# Variants of a nanobody designed against a Collinsella nucleotide pyrophosphohydrolase

Target, nucleotide pyrophosphohydrolase from Collinsella: MTRVKLTSVRTFPHVAPNKPQALKVLEEASETVEACKKWLLADGFQKCNAEQVPADWADAEFNDLMDEIADTIQASCNLAAALGVEDLTPYLARCEERNRHRGRYDE

Starting nanobody binder (VHH, numbered sequentially): QVQLVESGGGLAQAGGSLRLSCAASGRISDDNVMAWFRQPPGKEREFVAAGIGGFGRTYYADSVKGRFTISRDNAKNTVYLQMNSLKPEDTAVYYCAAFELGDNPRNTFTQYWGQGTQVTVSS

Predicted complex (target, then binder):
Amino acid sequence: MTRVKLTSVRTFPHVAPNKPQALKVLEEASETVEACKKWLLADGFQKCNAEQVPADWADAEFNDLMDEIADTIQASCNLAAALGVEDLTPYLARCEERNRHRGRYDE
Amino acid sequence: QVQLVESGGGLAQAGGSLRLSCAASGRISDDNVMAWFRQPPGKEREFVAAGIGGFGRTYYADSVKGRFTISRDNAKNTVYLQMNSLKPEDTAVYYCAAFELGDNPRNTFTQYWGQGTQVTVSS
């Protein structure tokens, strides 16, 4: 049973409820996918060659992936702010309840 | 399938330079790790250098750091190892290798290896 800790996210001052704002979410999610592919390659190379390649080989790719995940969260929060939403808590709670109903948590 | 062919090996004097080439018959994309390994006489194969993606990141064994450089030419589908300040200890068969993500659940990675090219450094 795991949780990812997330605190509040400061949003940009100049956001607007428009198509370019929504497209930033897609852009950052796409960059997350590319960063994940690079991390998978680096991590797999190190694990296949652990006797010769240092254990920290993939650290840069891991950090890049975490940065892209954070950017995706930022873009999503900017869109929420553009729509006048300052608190996602009720929506995250509803999301968790829907996933519990769908059996995603092995309870 | 990717086929890798090394060239550029040969005899060099200590302090000299050589450039090895690794030509690929399939694609070399940003989704691969490209690496050089070497096998000195009577010893096990050892890591030399690697680059990931379009070589946004490179890594070198301590014994070659500062002397060897891995690079690529995307137009020629070729990876290079520039070897400067050569030492007799660099004498080995040099192998080019490619590592890419596997496309089936039984293999995480697919590996391709070249046939090797001999480098001999005399004192």

All structures and outcomes below were predicted computationally, and none was tested experimentally.

## 1. L101N

The starting nanobody served as the parent, meaning the best design so far. Its CDR3 residue L101, which lay against target L40 and L41, was changed to asparagine. The net prediction for L101N was poorer binding, and the edit was discarded. N101 still reached both leucines, but a polar amide probably suited this hydrophobic helix surface less well.

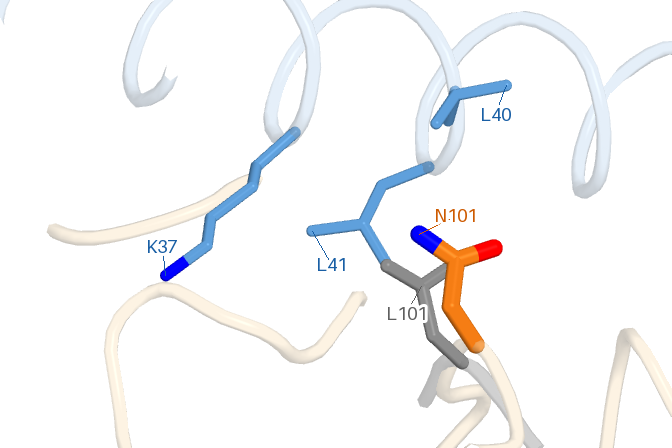
L101N is shown beside target K37, L40 and L41, with the old side chain gray, the new one orange and target residues blue. Here and below, any dashes link polar atoms that lie close in one sampled model; a bond that most other predictions lack is treated as absent in the text.

## 2. F99D

Binder F99, in CDR3, rested on target F45 and was replaced by aspartate. With F99D, the predicted affinity fell sharply, so the parent was retained. No reliable binding mode emerged. Exchanging an aromatic contact for a charge that is costly to bury was the likely cause.

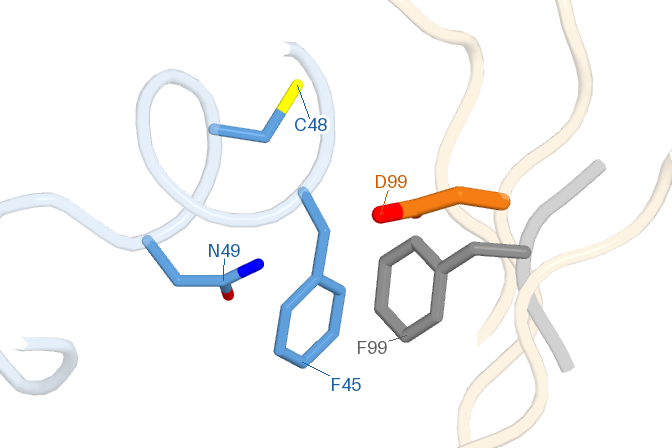
F99D is shown with target F45, C48 and N49.

## 3. Y59F

This edit removed the hydroxyl from CDR2 residue Y59, which contacted target W57. The sequence containing Y59F was predicted to bind more loosely and was set aside. F59 kept the tryptophan contact, and binder R45 gained a backbone hydrogen bond with target Q52. These contacts did not explain the decline, although a polar tip may be useful at position 59.

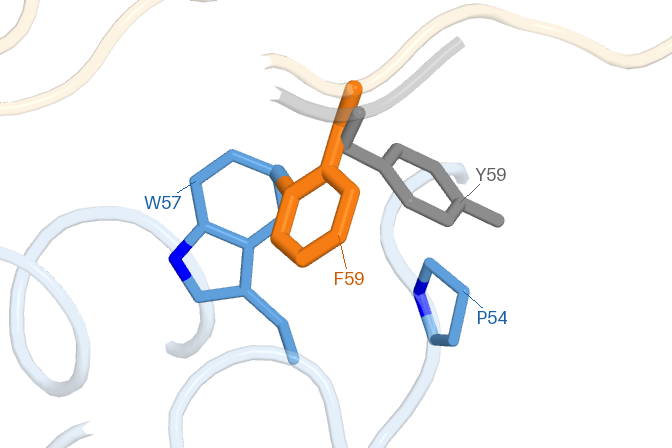
Y59F is shown with target P54 and W57.

## 4. A50V

The small CDR2 residue A50, also against target W57, was enlarged to valine. Relative to the parent, A50V weakened the modelled interaction and was not kept. V50 touched target F45 as well as W57, but binder R57 lost its contact with target A60. The extra bulk may have displaced neighboring parts of CDR2.

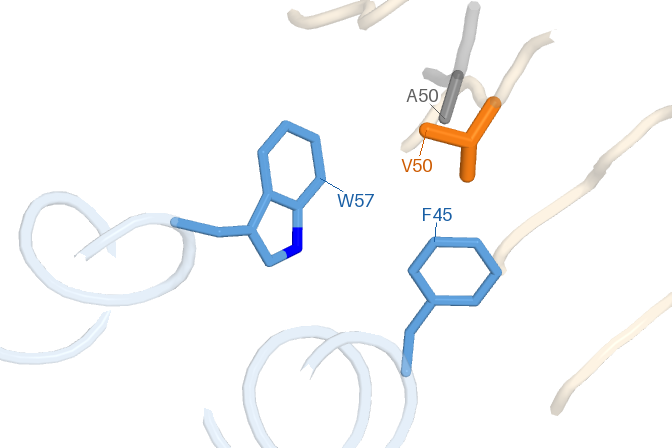
A50V is shown with target F45 and W57.

## 5. A50Q and L101I

Binder A50, next to target W57, became glutamine, while binder L101, on target L40 and L41, became isoleucine. The computed result was poorer binding, and both edits were dropped. The complex could not be modelled with confidence. Crowding at position 50 would be consistent with A50V, but the two edits could not be judged separately.

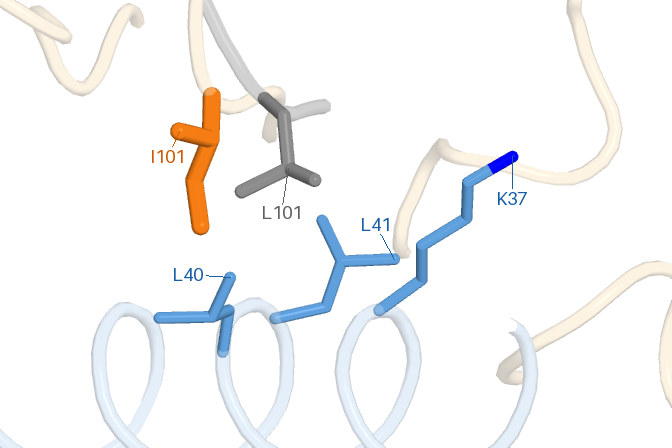
L101I is shown with target K37, L40 and L41.

## 6. I52T

CDR2 residue I52, which lay on target L41 and A42, was changed to threonine. With I52T, the expected affinity dropped, leaving the parent unchanged. The variant's placement on the target was uncertain. Threonine preserves the branching of isoleucine but is shorter and polar, so it probably fitted this nonpolar patch less well.

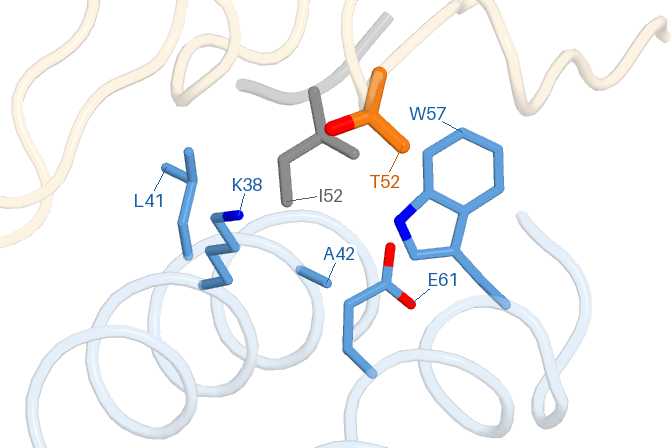
I52T is shown with target K38, L41, A42, W57 and E61.

## 7. F99L and F109L

Both of these CDR3 phenylalanines became leucine: F99 had contacted target F45, and F109 target L41, G44 and C48. The sequence containing F99L and F109L was predicted to bind more tightly and became the parent.

L99 lay against target C48, whereas L109 only grazed target L40, L41 and G44. Binder framework residue F37 gained contact with target Q52, and binder Q111 formed a hydrogen bond to target N49. Smaller hydrophobic side chains may have let the nanobody settle better against the helix, though neither edit could be credited alone.

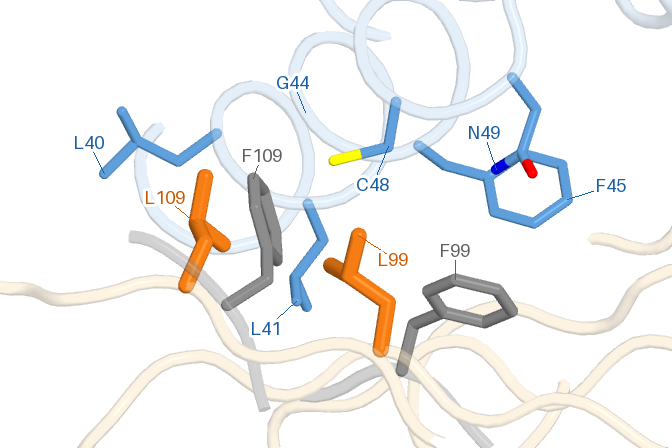
F99L and F109L are shown with target L40, L41, G44, F45, C48 and N49.

## 8. A35N, R57L and L99I

This variant altered CDR1 residue A35, which touched target F45; CDR2 residue R57, which formed a salt bridge with target E61; and CDR3 residue L99, which contacted target C48. Relative to the parent, the edits made the predicted interaction much weaker, and none was retained. No dependable structure of the complex was obtained. A polar group beside target F45, the removal of a charge pair and altered branching at position 99 could each have contributed.

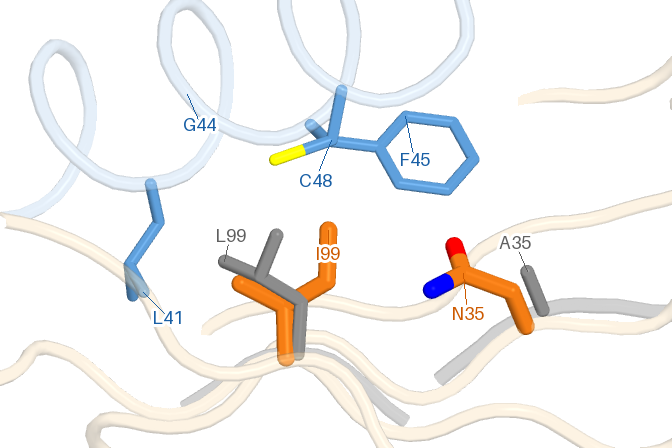
A35N and L99I are shown with target L41, G44, F45 and C48.

## 9. G53S

CDR2 residue G53, which had no persistent target contact, was replaced by serine. The net prediction for G53S was improved binding, and the variant became the parent. S53 only brushed target L41, which seemed too little to explain the gain. Replacing a flexible glycine may instead have steadied the loop next to binder I52.

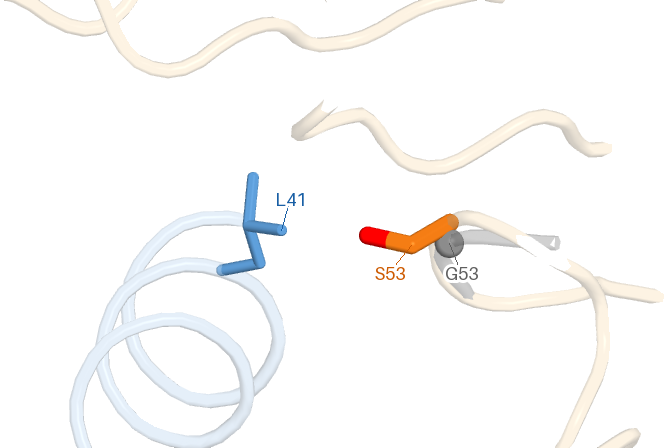
G53S is shown with target L41.

## 10. Q111K

Binder Q111, the CDR3 residue hydrogen-bonded to target N49, was changed to lysine. With Q111K, the computed affinity fell steeply, and glutamine was kept. K111 made no lasting target contact. Binder F37 also lost target Q52, and binder L99 lost target C48. The neutral amide, which can both donate and accept hydrogen bonds, probably anchored this part of the interface in a way lysine could not.

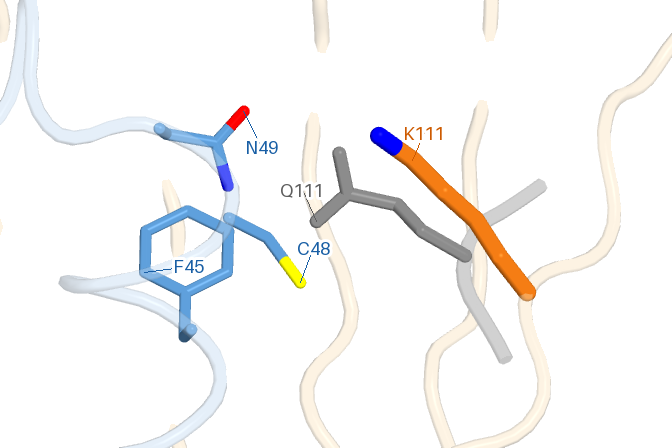
Q111K is shown with target F45, C48 and N49.

## 11. A35F

Binder A35, whose methyl group met target F45, was enlarged to phenylalanine. The sequence containing A35F was expected to bind far more loosely and was discarded. Its binding mode remained unresolved. Although aromatic rings often associate favorably, there was probably no room for one here, a reading also compatible with the variant containing A35N.

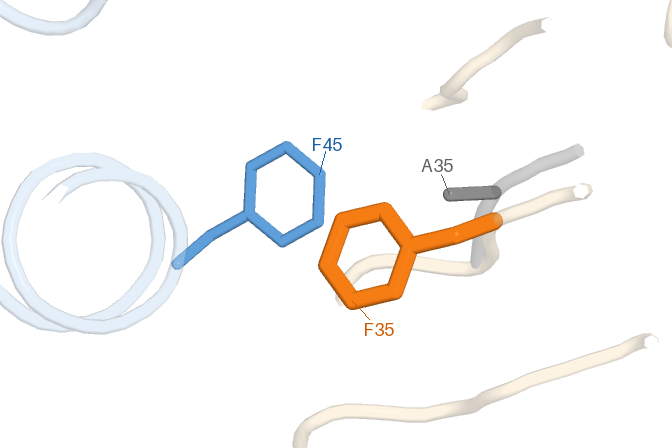
A35F is shown with target F45.

## 12. F55S, G102L and R106Y

The edited residues were F55 in CDR2 and G102 and R106 in CDR3, none of which consistently touched the target. Relative to the parent, the combination strengthened the modelled interaction, and all three edits were carried forward.

S55 made marginal contact with target K38, while L102 and Y106 still had no stable contacts. Nearby, binder G54 gained a backbone hydrogen bond with target K38, and binder N107 came to rest on target L40, although binder R57 lost its packing against target E61. The benefit may have come indirectly from altered loop shapes and could not be assigned to one edit.

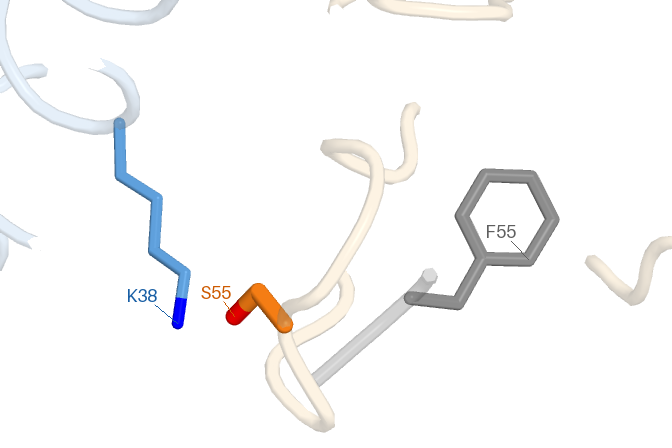
F55S is shown with target K38, with the old binder superimposed on the new pose.

## 13. I52F

Binder I52, now contacting target K38, L41, A42 and E61, was replaced by phenylalanine. The computed result of I52F was poorer binding, so isoleucine stayed. F52 retained target L41 and A42 and reached W57, but lost K38 and E61. The backbone hydrogen bond between binder G54 and target K38 also disappeared. Together with I52T, this suggested that the site required both nonpolar character and moderate size.

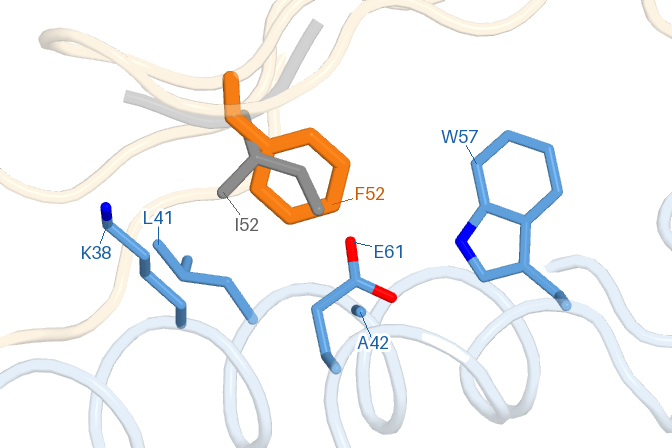
I52F is shown with target K38, L41, A42, W57 and E61.

## 14. V33I and L99Y

CDR1 residue V33, on target L41 and F45, became isoleucine, and binder L99, now on target F45 and C48, became tyrosine. With these edits, the predicted affinity declined, and neither was adopted.

I33 kept the contacts of valine, while Y99 retained target F45, lost C48 and hydrogen-bonded to N49. Binder D31 gained a salt bridge with target K38, and binder Y59 reached target P54. However, binder F37 lost target F45 and Q52, and binder A50 lost target W57. The added bulk of either edit may have disrupted central packing enough to outweigh these gains.

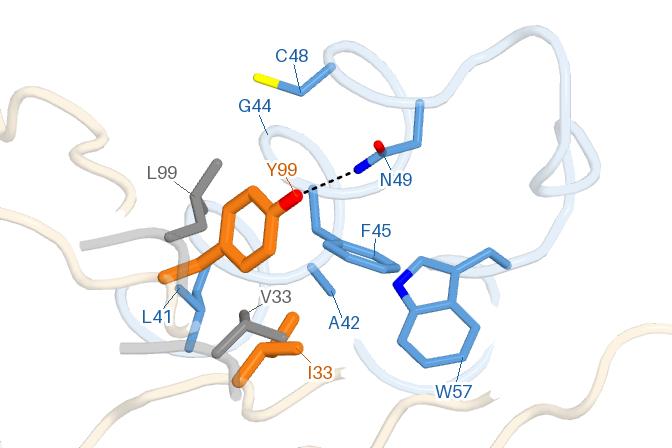
V33I and L99Y are shown with target L41, A42, G44, F45, C48, N49 and W57.

## 15. L99R

Binder L99, against target F45 and C48, was changed to arginine. The sequence containing L99R bound more loosely in the prediction and was not kept.

R99 contacted target G44, F45 and C48 and hydrogen-bonded to the G44 backbone. Binder D31 and L101 gained packing against target K37, and binder Q111 against target C48, while binder N107 lost target L40. As with aspartate, the cost of placing a charge at this largely nonpolar site probably dominated, despite the added contacts.

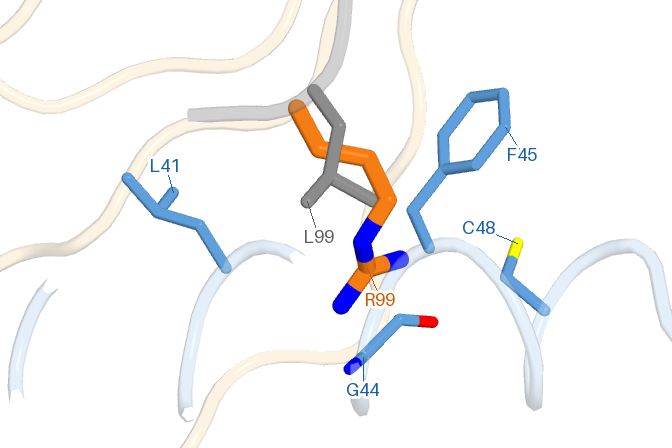
L99R is shown with target L41, G44, F45 and C48.

## 16. N32F and L101V

CDR1 residue N32, which only skimmed target L41, became phenylalanine, and binder L101, on target L40 and L41, became valine. Relative to the parent, the pair made the expected interaction weaker and was dropped.

Both new residues kept their predecessors' contacts, and binder L109 gained target C48. However, the salt bridge from binder D31 to target K37 was lost, as was the contact of binder N107 with target L40. Valine may have been too short to fill the leucine's place, but its effect was not separated from that of N32F.

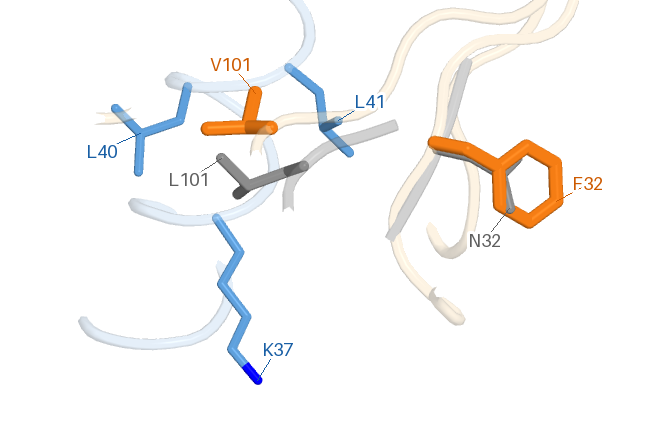
N32F and L101V are shown with target K37, L40 and L41.

## 17. D30S

CDR1 residue D30, which had no regular contact with the target, was replaced by serine. The net prediction for D30S was essentially unaffected binding, and the parent was retained. S30 also stayed clear of the target, suggesting that the charge here mattered little to the interface.

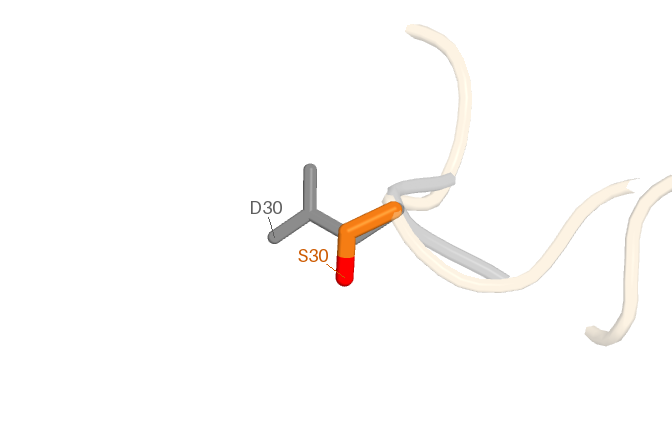
D30S is shown with no target residue near enough to be drawn.

## 18. V33I and R57L

Binder V33, on target L41 and F45, became isoleucine. Binder R57, which touched target A60 and formed salt bridges with E61 and D64, became leucine. With both edits, the modelled affinity decreased, and the parent stood.

I33 contacted only target F45, and L57 lay against target K38. Binder Y59 gained packing on target E61, but binder A50 lost target F45, and binder I52 lost target A42 and E61. Removing the positive charge from this acidic patch was a plausible cause, although V33I had also appeared in another variant with weaker predicted binding.

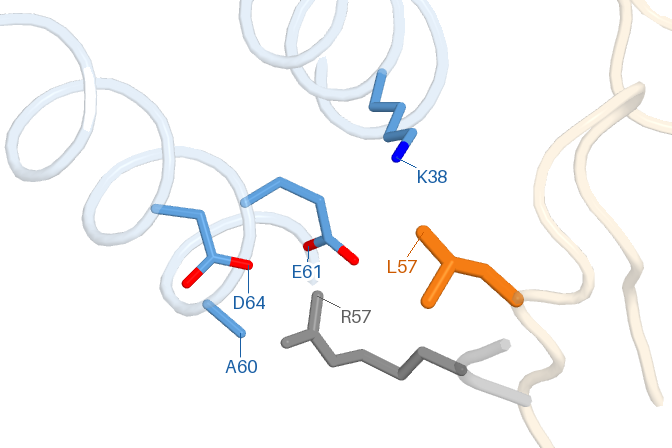
R57L is shown with target K38, A60, E61 and D64.

## 19. D31F, S53R and Y59K

Binder D31 had formed a salt bridge with target K37, and binder S53 had lightly touched target K38 and L41. Binder Y59 had rested on target W57 and hydrogen-bonded to E61. The sequence containing D31F, S53R and Y59K was predicted to bind about as tightly as the parent and did not replace it.

F31 lay against target K37, and R53 had no sustained contact. K59 kept the packing on target W57, hydrogen-bonded to its backbone and formed a salt bridge with E61. Lysine thus appeared able to supply both a nonpolar stem and a polar tip, though gains and losses among the edits may have cancelled.

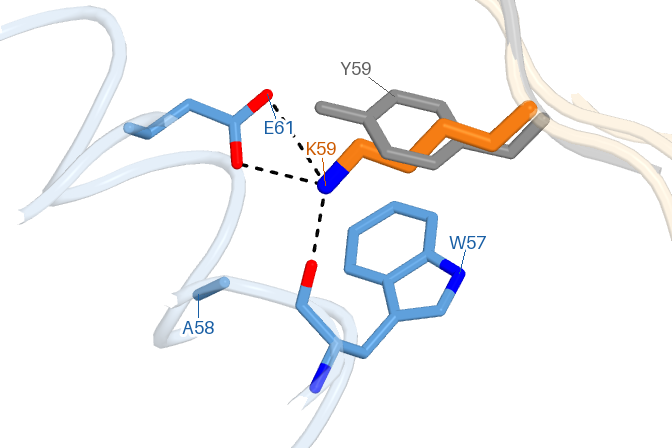
Y59K is shown with target W57, A58 and E61.

## Final design and predicted preferences

Variant 12 was the best overall, carrying G53S, F55S, F99L, G102L, R106Y and F109L. It was predicted to bind far better than the starting nanobody, with moderate confidence in the modelled interface.

Final sequence: QVQLVESGGGLAQAGGSLRLSCAASGRISDDNVMAWFRQPPGKEREFVAAGISGSGRTYYADSVKGRFTISRDNAKNTVYLQMNSLKPEDTAVYYCAALELLDNPYNTLTQYWGQGTQVTVSS

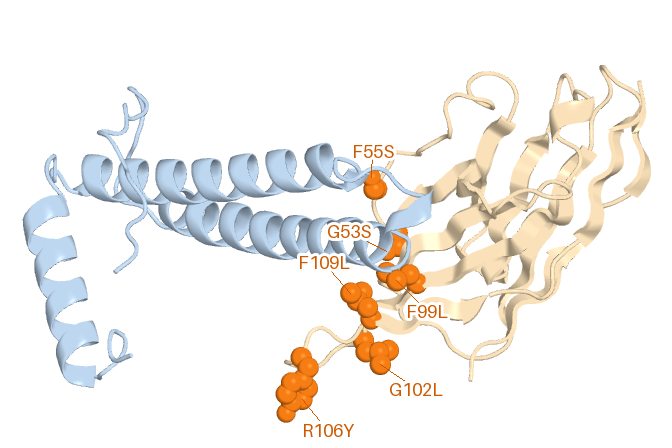
The final complex is shown with the target pale blue, the binder pale orange and side chains differing from the start as orange spheres.

The predictions favored closely fitted nonpolar side chains over target L40, L41, F45, C48 and W57. On the binder, this meant alanine at 35 and 50, isoleucine at 52, leucine at 101 and, as a pair, leucines at 99 and 109. V33 and the framework residues F37 and F47 completed the packing around target F45.

Around this core, the predictions favored glutamine at binder position 111 for target N49 and a polar-tipped residue at 59 near target W57 and E61. The best design also paired binder R57 with target E61 and D64, although that arginine was never edited alone. Serine was preferred to glycine at binder position 53, and the combination of S55, L102 and Y106 helped despite little direct contact.

The predictions disfavored extra bulk at binder positions 35, 50 and 52, polar replacements at 52 and 101, either charge at 99, and lysine at 111. Added contacts generally did not compensate for disturbing the fit of the hydrophobic core.